# Side-chain substitutions in a minibinder against the toxin HicA

The site on the toxin HicA posed a mixed chemical problem. It spans a helix, strands and loops, placing nonpolar side chains among charged residues and exposed backbone, so a binder has to cover it while compensating the polar groups that lose contact with water.

HicA sequence: MPRMPQVTARELVHFLKSQGFTEDRQSGSHLTLKHQGRKVSVTIPVHTGADLGRALAIRILKDAGFSAEEYLRLR

Starting 75-residue binder: MESEIERQFRSVARELRELYEAVRRRGESEELLRDLEIVLAWYEEVERSGEVRDERLLRIFKSWASEIFEEAARQ

The two are predicted to dock like this:
């Protein structure tokens, strides 16, 4: 299994929007996205410009309903 | 008197700070340090804004922390 690359919050947001998520709420520290059909919300910390570590990126993807493998395939 | 939600927020933050110092002291895993910095910076903003009473944010914080602790245990 290839290792998941480093990703930014921006890249995760773009991916999730491509999968039907829309912005639900934003604050200075985080953005919440929602998928109406799946009834899923996910929250992403947006305060930094740095790449996320793999742990946090994988956790965010899981909360949105995706594995790391699915992300790599669908991105 | 502090609520149970606020107490749990601070407890999780304390555990993450302890992990951060332990990982930093070992000089390994820059990705894990980056995730810890992101989540702790997020916590500081949530605390500053008074959102530490928000149970939904607590659940998200715990979810991120859990993944970070699991990743640390793998290293």
């Amino acid at each position: 299994m290839p290792r998941m690359p480093q990703v930014t919050a921006r890249e995760l947001v773009h991916f999730l929007k491509s999968q039907g998520f829309t912005e639900d709420r934003q604050s200075g520290s985080h953005l919440t996205l929602k998928h109406q059909g799946r009834k899923v919300s996910v929250t992403i910390p947006v305060h930094t410009g740095a790449d996320l570590g793999r742990a946090l990126a994988i956790r965010i993807l899981k909360d949105a309903g995706f594995s790391a493998e699915e992300y790599l395939r669908l991105r | 008197m502090e609520s149970e939600i606020e107490r749990q927020f601070r407890s999780v933050a304390r555990e993450l700070r302890e992990l951060y110092e332990a990982v930093r002291r070992r000089g390994e895993s820059e990705e894990l340090l980056r995730d810890l910095e992101i989540v702790l910076a997020w916590y500081e903003e949530v605390e500053r804004s008074g959102e530490v009473r928000d149970e939904r944010l607590l659940r998200i914080f715990k979810s991120w922390a859990s993944e970070i602790f699991e990743e640390a245990a793998r290293q």

All structures and binding changes were computed, and none was checked by experiment. Each candidate was compared with its parent sequence, the best design up to that point. Substitutions are always in the binder, and target residues are labeled HicA.

## 1. Glu31 to Trp

Glu31, in binder helix 2, formed a salt bridge with HicA Arg54 and hydrogen-bonded to its backbone. With Trp introduced, predicted affinity fell. The indole rested against HicA Gln6 and Gly53, which apparently did not repay the lost polar interactions.

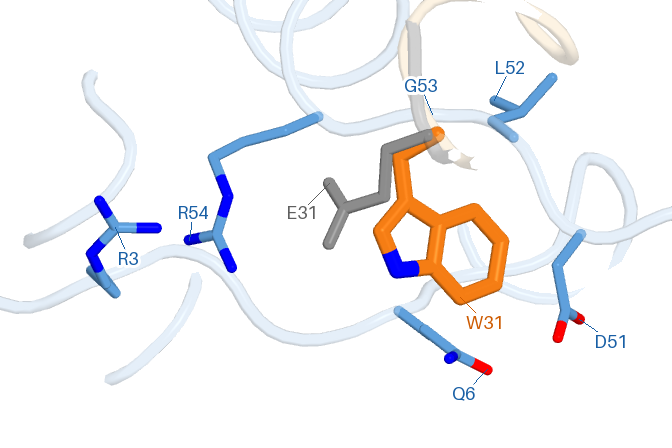
Glu31 (gray) to Trp (orange), with HicA residues including Gln6, Gly53 and Arg54 in blue. Dashes in these pictures mark polar contacts in a single prediction; the discussion ignores those that don't recur across predictions.

## 2. Glu31 to Ser

The same glutamate, paired with HicA Arg54, was next replaced by serine. The modeled complex suggested tighter binding, and this candidate became the parent sequence. Ser31 kept the backbone hydrogen bond, while binder Glu71 took up a salt bridge with HicA Arg54 and binder Arg34 gained contact with HicA Leu52. A small hydroxyl side chain thus seemed sufficient here.

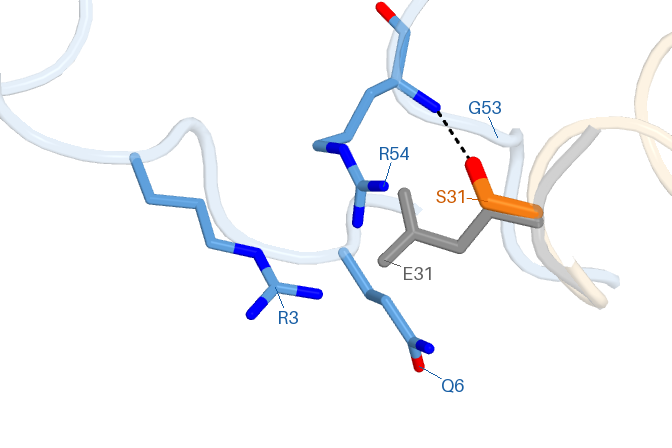
Glu31 to Ser, with HicA Gln6, Gly53 and Arg54.

## 3. Asp35 to Leu and Glu71 to Asp

Asp35, in helix 2, hydrogen-bonded to the backbone of HicA Gly53, Ala55 and Leu56; Glu71, in helix 3, contacted HicA Arg54 and Ala55. In the prediction, the pair seemed highly unfavorable to binding. No reliable binding arrangement emerged. Leucine's side chain cannot accept hydrogen bonds, a plausible cause, although the shorter acid at 71 may have contributed.

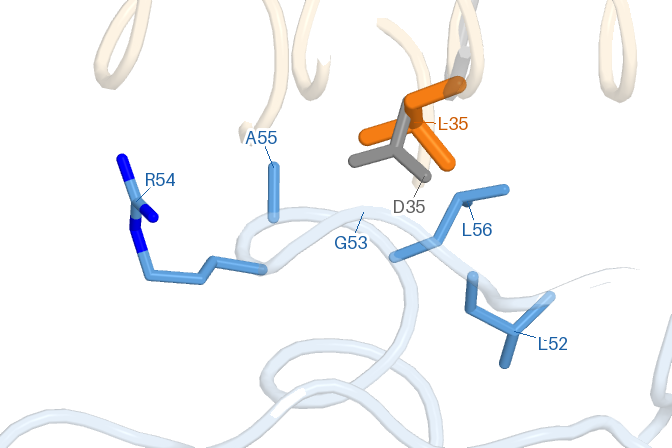
Asp35 to Leu, overlaid on the parent's pose, with HicA Leu52 through Leu56.

## 4. Asp35 to His and Glu51 to Asn

This candidate changed the backbone-binding Asp35 together with Glu51, a loop residue that only grazed HicA His30. As modeled, it may well bind far less tightly than the parent sequence. Its placement on HicA was uncertain. A bulky imidazole probably could not reproduce aspartate's hydrogen bonds, but the substitutions were not separated.

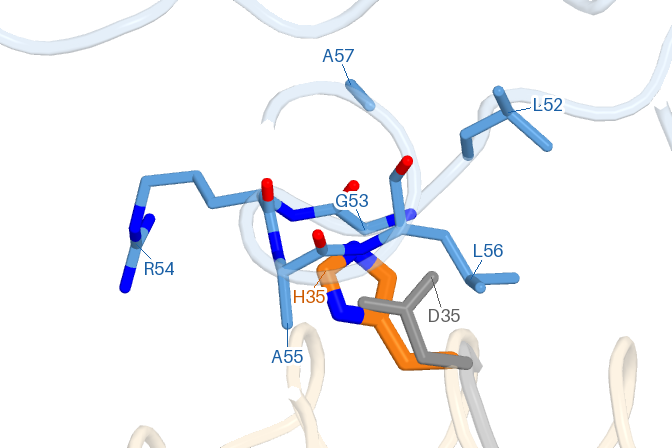
Asp35 to His, overlaid on the parent's pose, with HicA Leu52 through Ala57.

## 5. Arg34 to Phe and Leu57 to Val

Arg34, in helix 2, lay against HicA Asp51 and Leu52, while Leu57, in helix 3, lightly touched HicA His30. With both substitutions introduced, predicted affinity fell sharply. No dependable complex was obtained, so contacts could not explain the loss. Removing a positive charge beside HicA Asp51 was one possible cause.

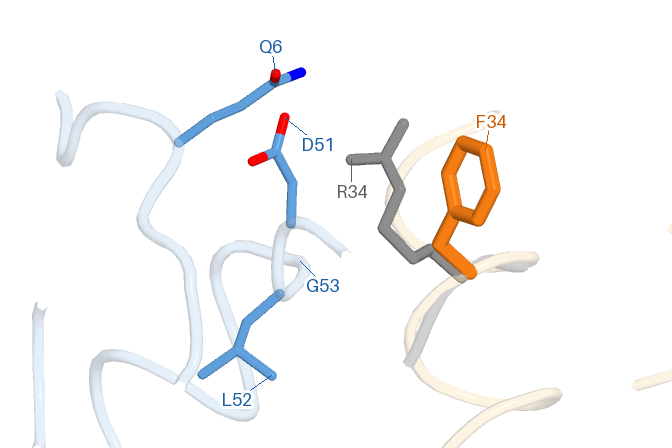
Arg34 to Phe, overlaid on the parent's pose, with HicA Gln6, Asp51 and Leu52.

## 6. Glu67 to Trp and Gln75 to Arg

Glu67, in helix 3, touched HicA Ala55 and formed salt bridges with HicA Arg59 and Lys62; the terminal Gln75 brushed HicA Arg54. The model suggested that the pair loosened binding greatly. Trp67 still contacted HicA Arg59 and hydrogen-bonded to the HicA Ala55 backbone, but the salt bridges disappeared, a likely cost on this basic helix. Arg75 found no steady partner, and binder Ile38 lost contact with HicA Leu56.

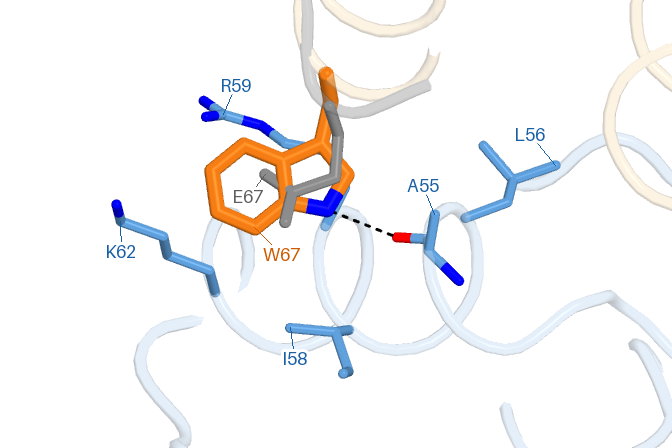
Glu67 to Trp, with HicA Ala55, Arg59 and Lys62.

## 7. Glu67 to Phe

Here Glu67, the partner of HicA Arg59 and Lys62, was replaced alone. Phenylalanine seemed unfavorable to predicted binding. The ring lay against HicA Ala55, Ile58 and Arg59, but this position's salt bridges were lost, as was that between binder Glu71 and HicA Arg54. Charge pairing appeared more valuable here than aromatic packing.

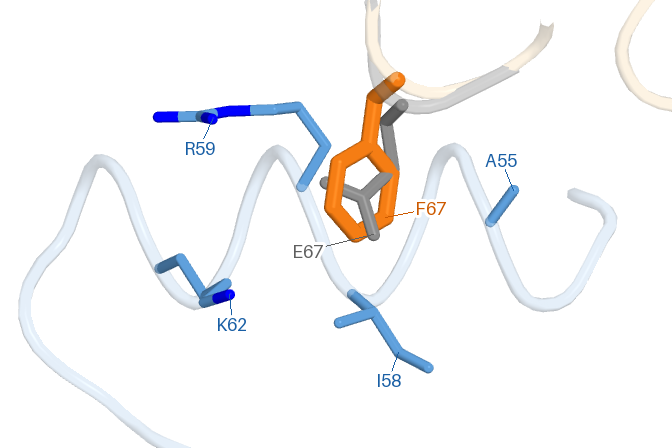
Glu67 to Phe, with HicA Ala55, Ile58, Arg59 and Lys62.

## 8. Ser31 to Gly

Ser31 hydrogen-bonded to the backbone of HicA Arg54. Taken alone, the glycine variant was expected to bind less tightly than the parent sequence. Gly31 merely skimmed HicA Gly53. Like tryptophan, it lacked the backbone hydrogen bond, suggesting that this bond mattered; glycine may also have destabilized the helix.

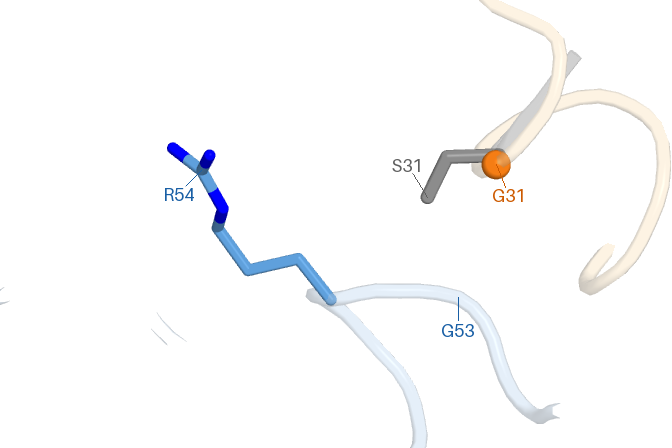
Ser31 to Gly, with HicA Gly53 and Arg54.

## 9. Asp35 to Glu and Glu67 to Gly

Asp35 engaged the backbone at the start of the HicA helix, and Glu67 paired with HicA Arg59 and Lys62 farther along it. With both replaced, computed affinity dropped steeply. The binder could not be positioned with confidence. A longer acid at 35 may have fitted poorly, but losing the side chain at 67 could also have been responsible.

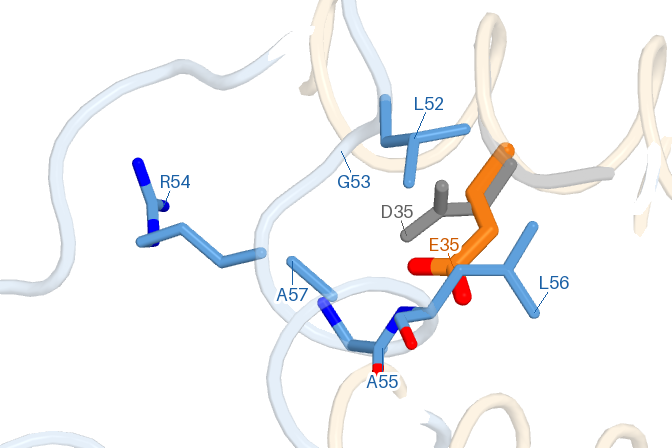
Asp35 to Glu, overlaid on the parent's pose, with HicA Leu52 through Ala57.

## 10. Asp35 to Thr and Trp64 to Leu

Asp35 held the HicA backbone, while Trp64, in helix 3, covered HicA Thr43, Pro45, Leu56 and Arg59. Modeling suggested that the pair made binding much looser. No well-defined complex resulted. A polar anchor and a broad packing surface had changed together, and either could explain the loss.

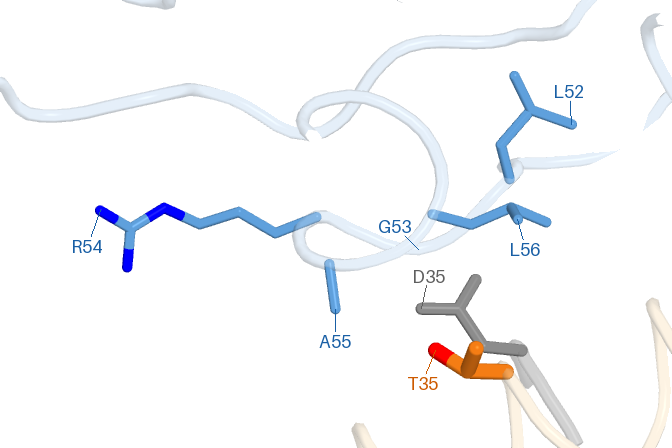
Asp35 to Thr, with HicA Leu52 through Leu56.

## 11. Ile38 to Thr and Ser63 to Arg

Ile38, in helix 2, sat against HicA Pro45, His47, Leu52 and Leu56; Ser63, in helix 3, hydrogen-bonded to HicA Arg59. The pair seemed favorable to predicted binding, and both joined Ser31 in the parent sequence.

Thr38 contacted HicA Pro45, Ala50 and Leu56, hydrogen-bonded to the HicA Asp51 backbone, and bonded to HicA His47 through its own backbone. Arg63 formed a salt bridge with HicA Asp63, despite lying near the like-charged HicA Arg59. Binder Arg34 also gained a salt bridge with HicA Asp51, and binder Trp42 reached HicA His47. Better polar matching was the likely reason, though neither substitution could be credited separately.

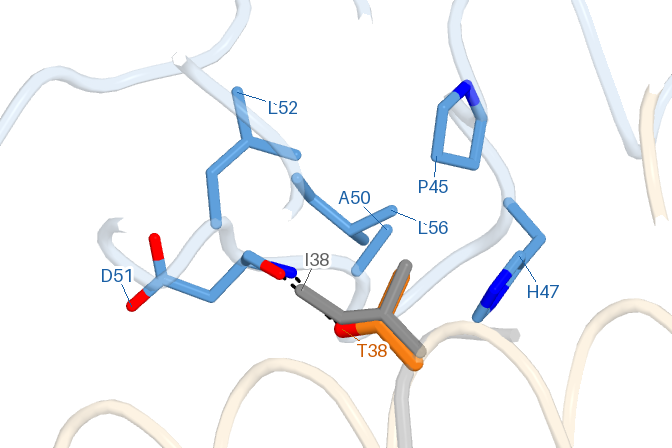
Ile38 to Thr, with HicA Pro45, His47, Ala50, Asp51 and Leu56.

## 12. Glu45 to Asp

Glu45, in helix 2, made marginal contact with HicA Ser29. Taken alone, the aspartate variant may well bind as tightly as the parent sequence, by prediction, and it was not retained. Asp45 settled against HicA Ser29 and binder Thr38 against HicA Asp51, but these contacts apparently added little.

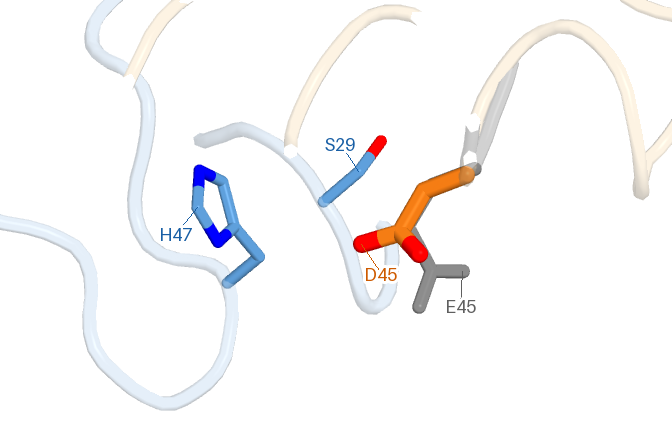
Glu45 to Asp, with HicA Ser29 and His47.

## 13. Trp42 to Phe and Ser49 to Arg

In helix 2, Trp42 touched HicA Ser29, Pro45 and His47 and hydrogen-bonded to HicA His30, whereas Ser49 had no lasting contact. With both substitutions introduced, predicted affinity fell. Phe42 met HicA Ser29 and His30 without a hydrogen bond, and Arg49 grazed HicA Ser27 and Gly28. Binder Glu45 and Trp64 gained contact with HicA Gly28 and Ile44, respectively, but binder Glu67 lost its bridge to HicA Lys62. Loss of the indole NH was a plausible cause, though not isolated.

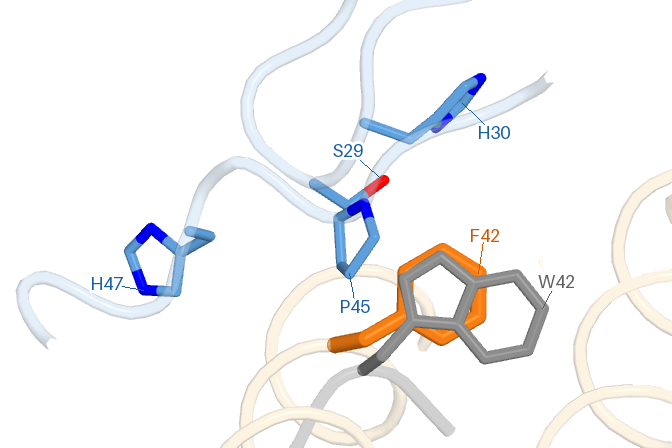
Trp42 to Phe, with HicA Ser29, His30, Pro45 and His47.

## 14. Arg56 to Tyr

Arg56, in helix 3, sat near the similarly charged HicA Arg25. The modeled complex suggested essentially unchanged binding, and arginine was kept. Tyr56 removed the charge apposition and hydrogen-bonded to HicA Thr43, but binder Arg63 lost packing against HicA Asp63, perhaps offsetting the gain.

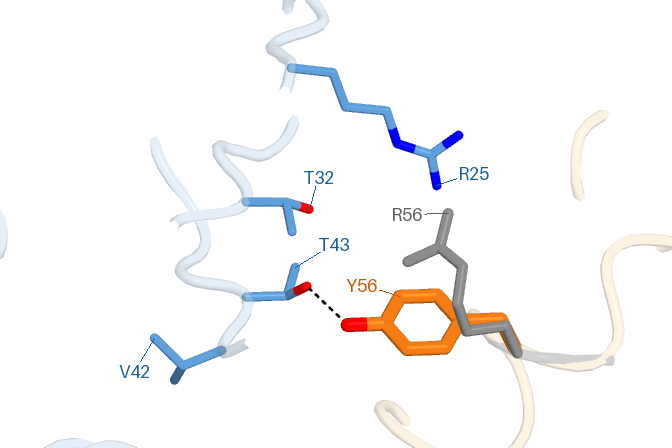
Arg56 to Tyr, with HicA Arg25, Thr32 and Thr43.

## 15. Ser49 to Arg and Arg56 to Ser

Ser49 lacked a steady partner, and Arg56 neighbored HicA Arg25. Together, the substitutions seemed unfavorable to computed binding. Arg49 only brushed HicA Ser27 and Gly28, and Ser56 made no persistent contact, leaving the loss unexplained. Both candidates containing Arg49 fared worse, but each carried another substitution.

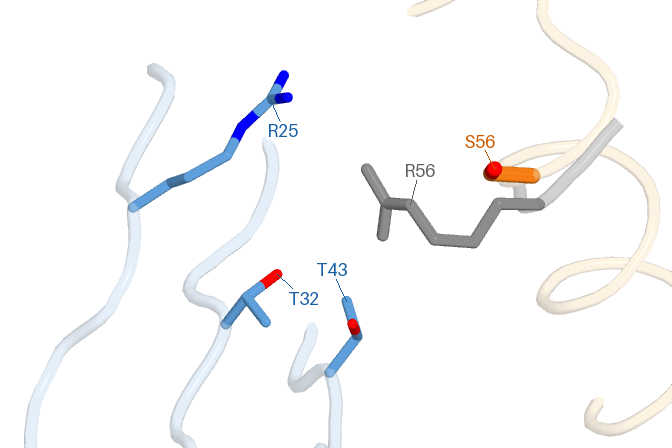
Arg56 to Ser, with HicA Arg25, Thr32 and Thr43.

## 16. Glu71 to Gln

In this parent sequence, Glu71 touched HicA Ala55 but no longer bridged to HicA Arg54. On its own, the glutamine variant was predicted to bind about as tightly, and it was not carried forward. Gln71 preserved the contact, and binder Asp35 gained a hydrogen bond to the HicA Arg54 backbone. The charge at 71 appeared dispensable in this setting.

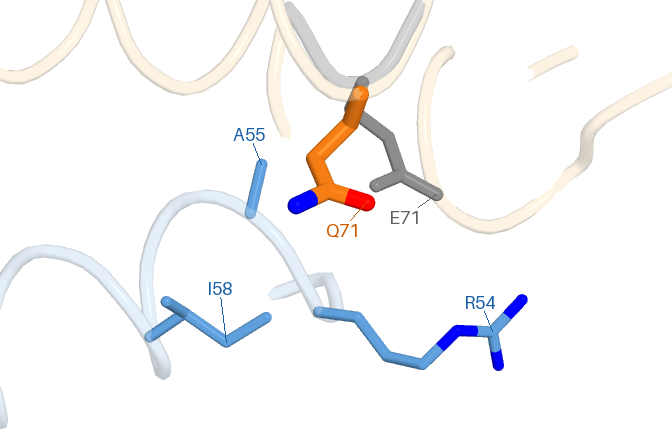
Glu71 to Gln, with HicA Arg54, Ala55 and Ile58.

## Final design and site preferences

The best design was candidate 11, carrying Glu31 to Ser, Ile38 to Thr and Ser63 to Arg. Its predicted binding was far better than that of the starting binder, and its interface was modeled with confidence.

Final sequence: MESEIERQFRSVARELRELYEAVRRRGESESLLRDLETVLAWYEEVERSGEVRDERLLRIFKRWASEIFEEAARQ

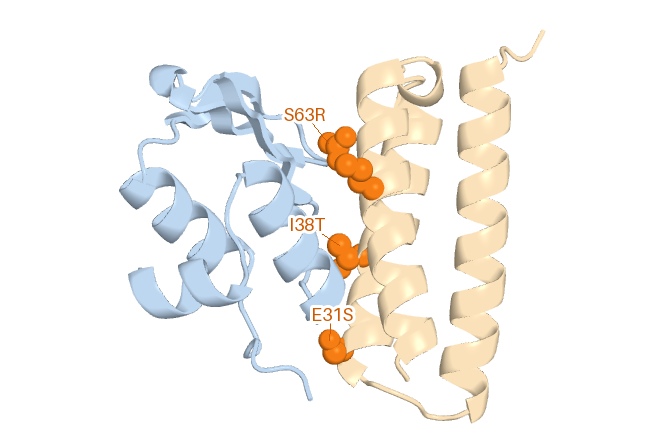
The final complex, with HicA pale blue, the binder pale orange and side chains that differ from the start as orange spheres.

On binder helix 2, the predictions favored small polar residues that hydrogen-bond to the HicA backbone: Ser31, Asp35 and Thr38, the last assessed only alongside Arg63. Binder Trp42 and Trp64 supplied broad packing around HicA Pro45, supported by nonpolar Val39, Leu57 and Ile60 of the binder. Complementary charges completed the interface, with binder Arg34 facing HicA Asp51, binder Arg63 facing HicA Asp63, and binder Glu67 facing HicA Arg59 and Lys62. The binder tolerated Asp at 45, Tyr at 56 and Gln at 71 without clear gain.

The predictions disfavored Trp or Gly at 31 and aromatic residues in place of the acid at 67. Every candidate that replaced Asp35 fared far worse, and those replacing Arg34, Trp42 or Trp64 also lost ground. Those changes always came with another substitution, so their individual costs remained uncertain, but the predictions favored keeping all four residues.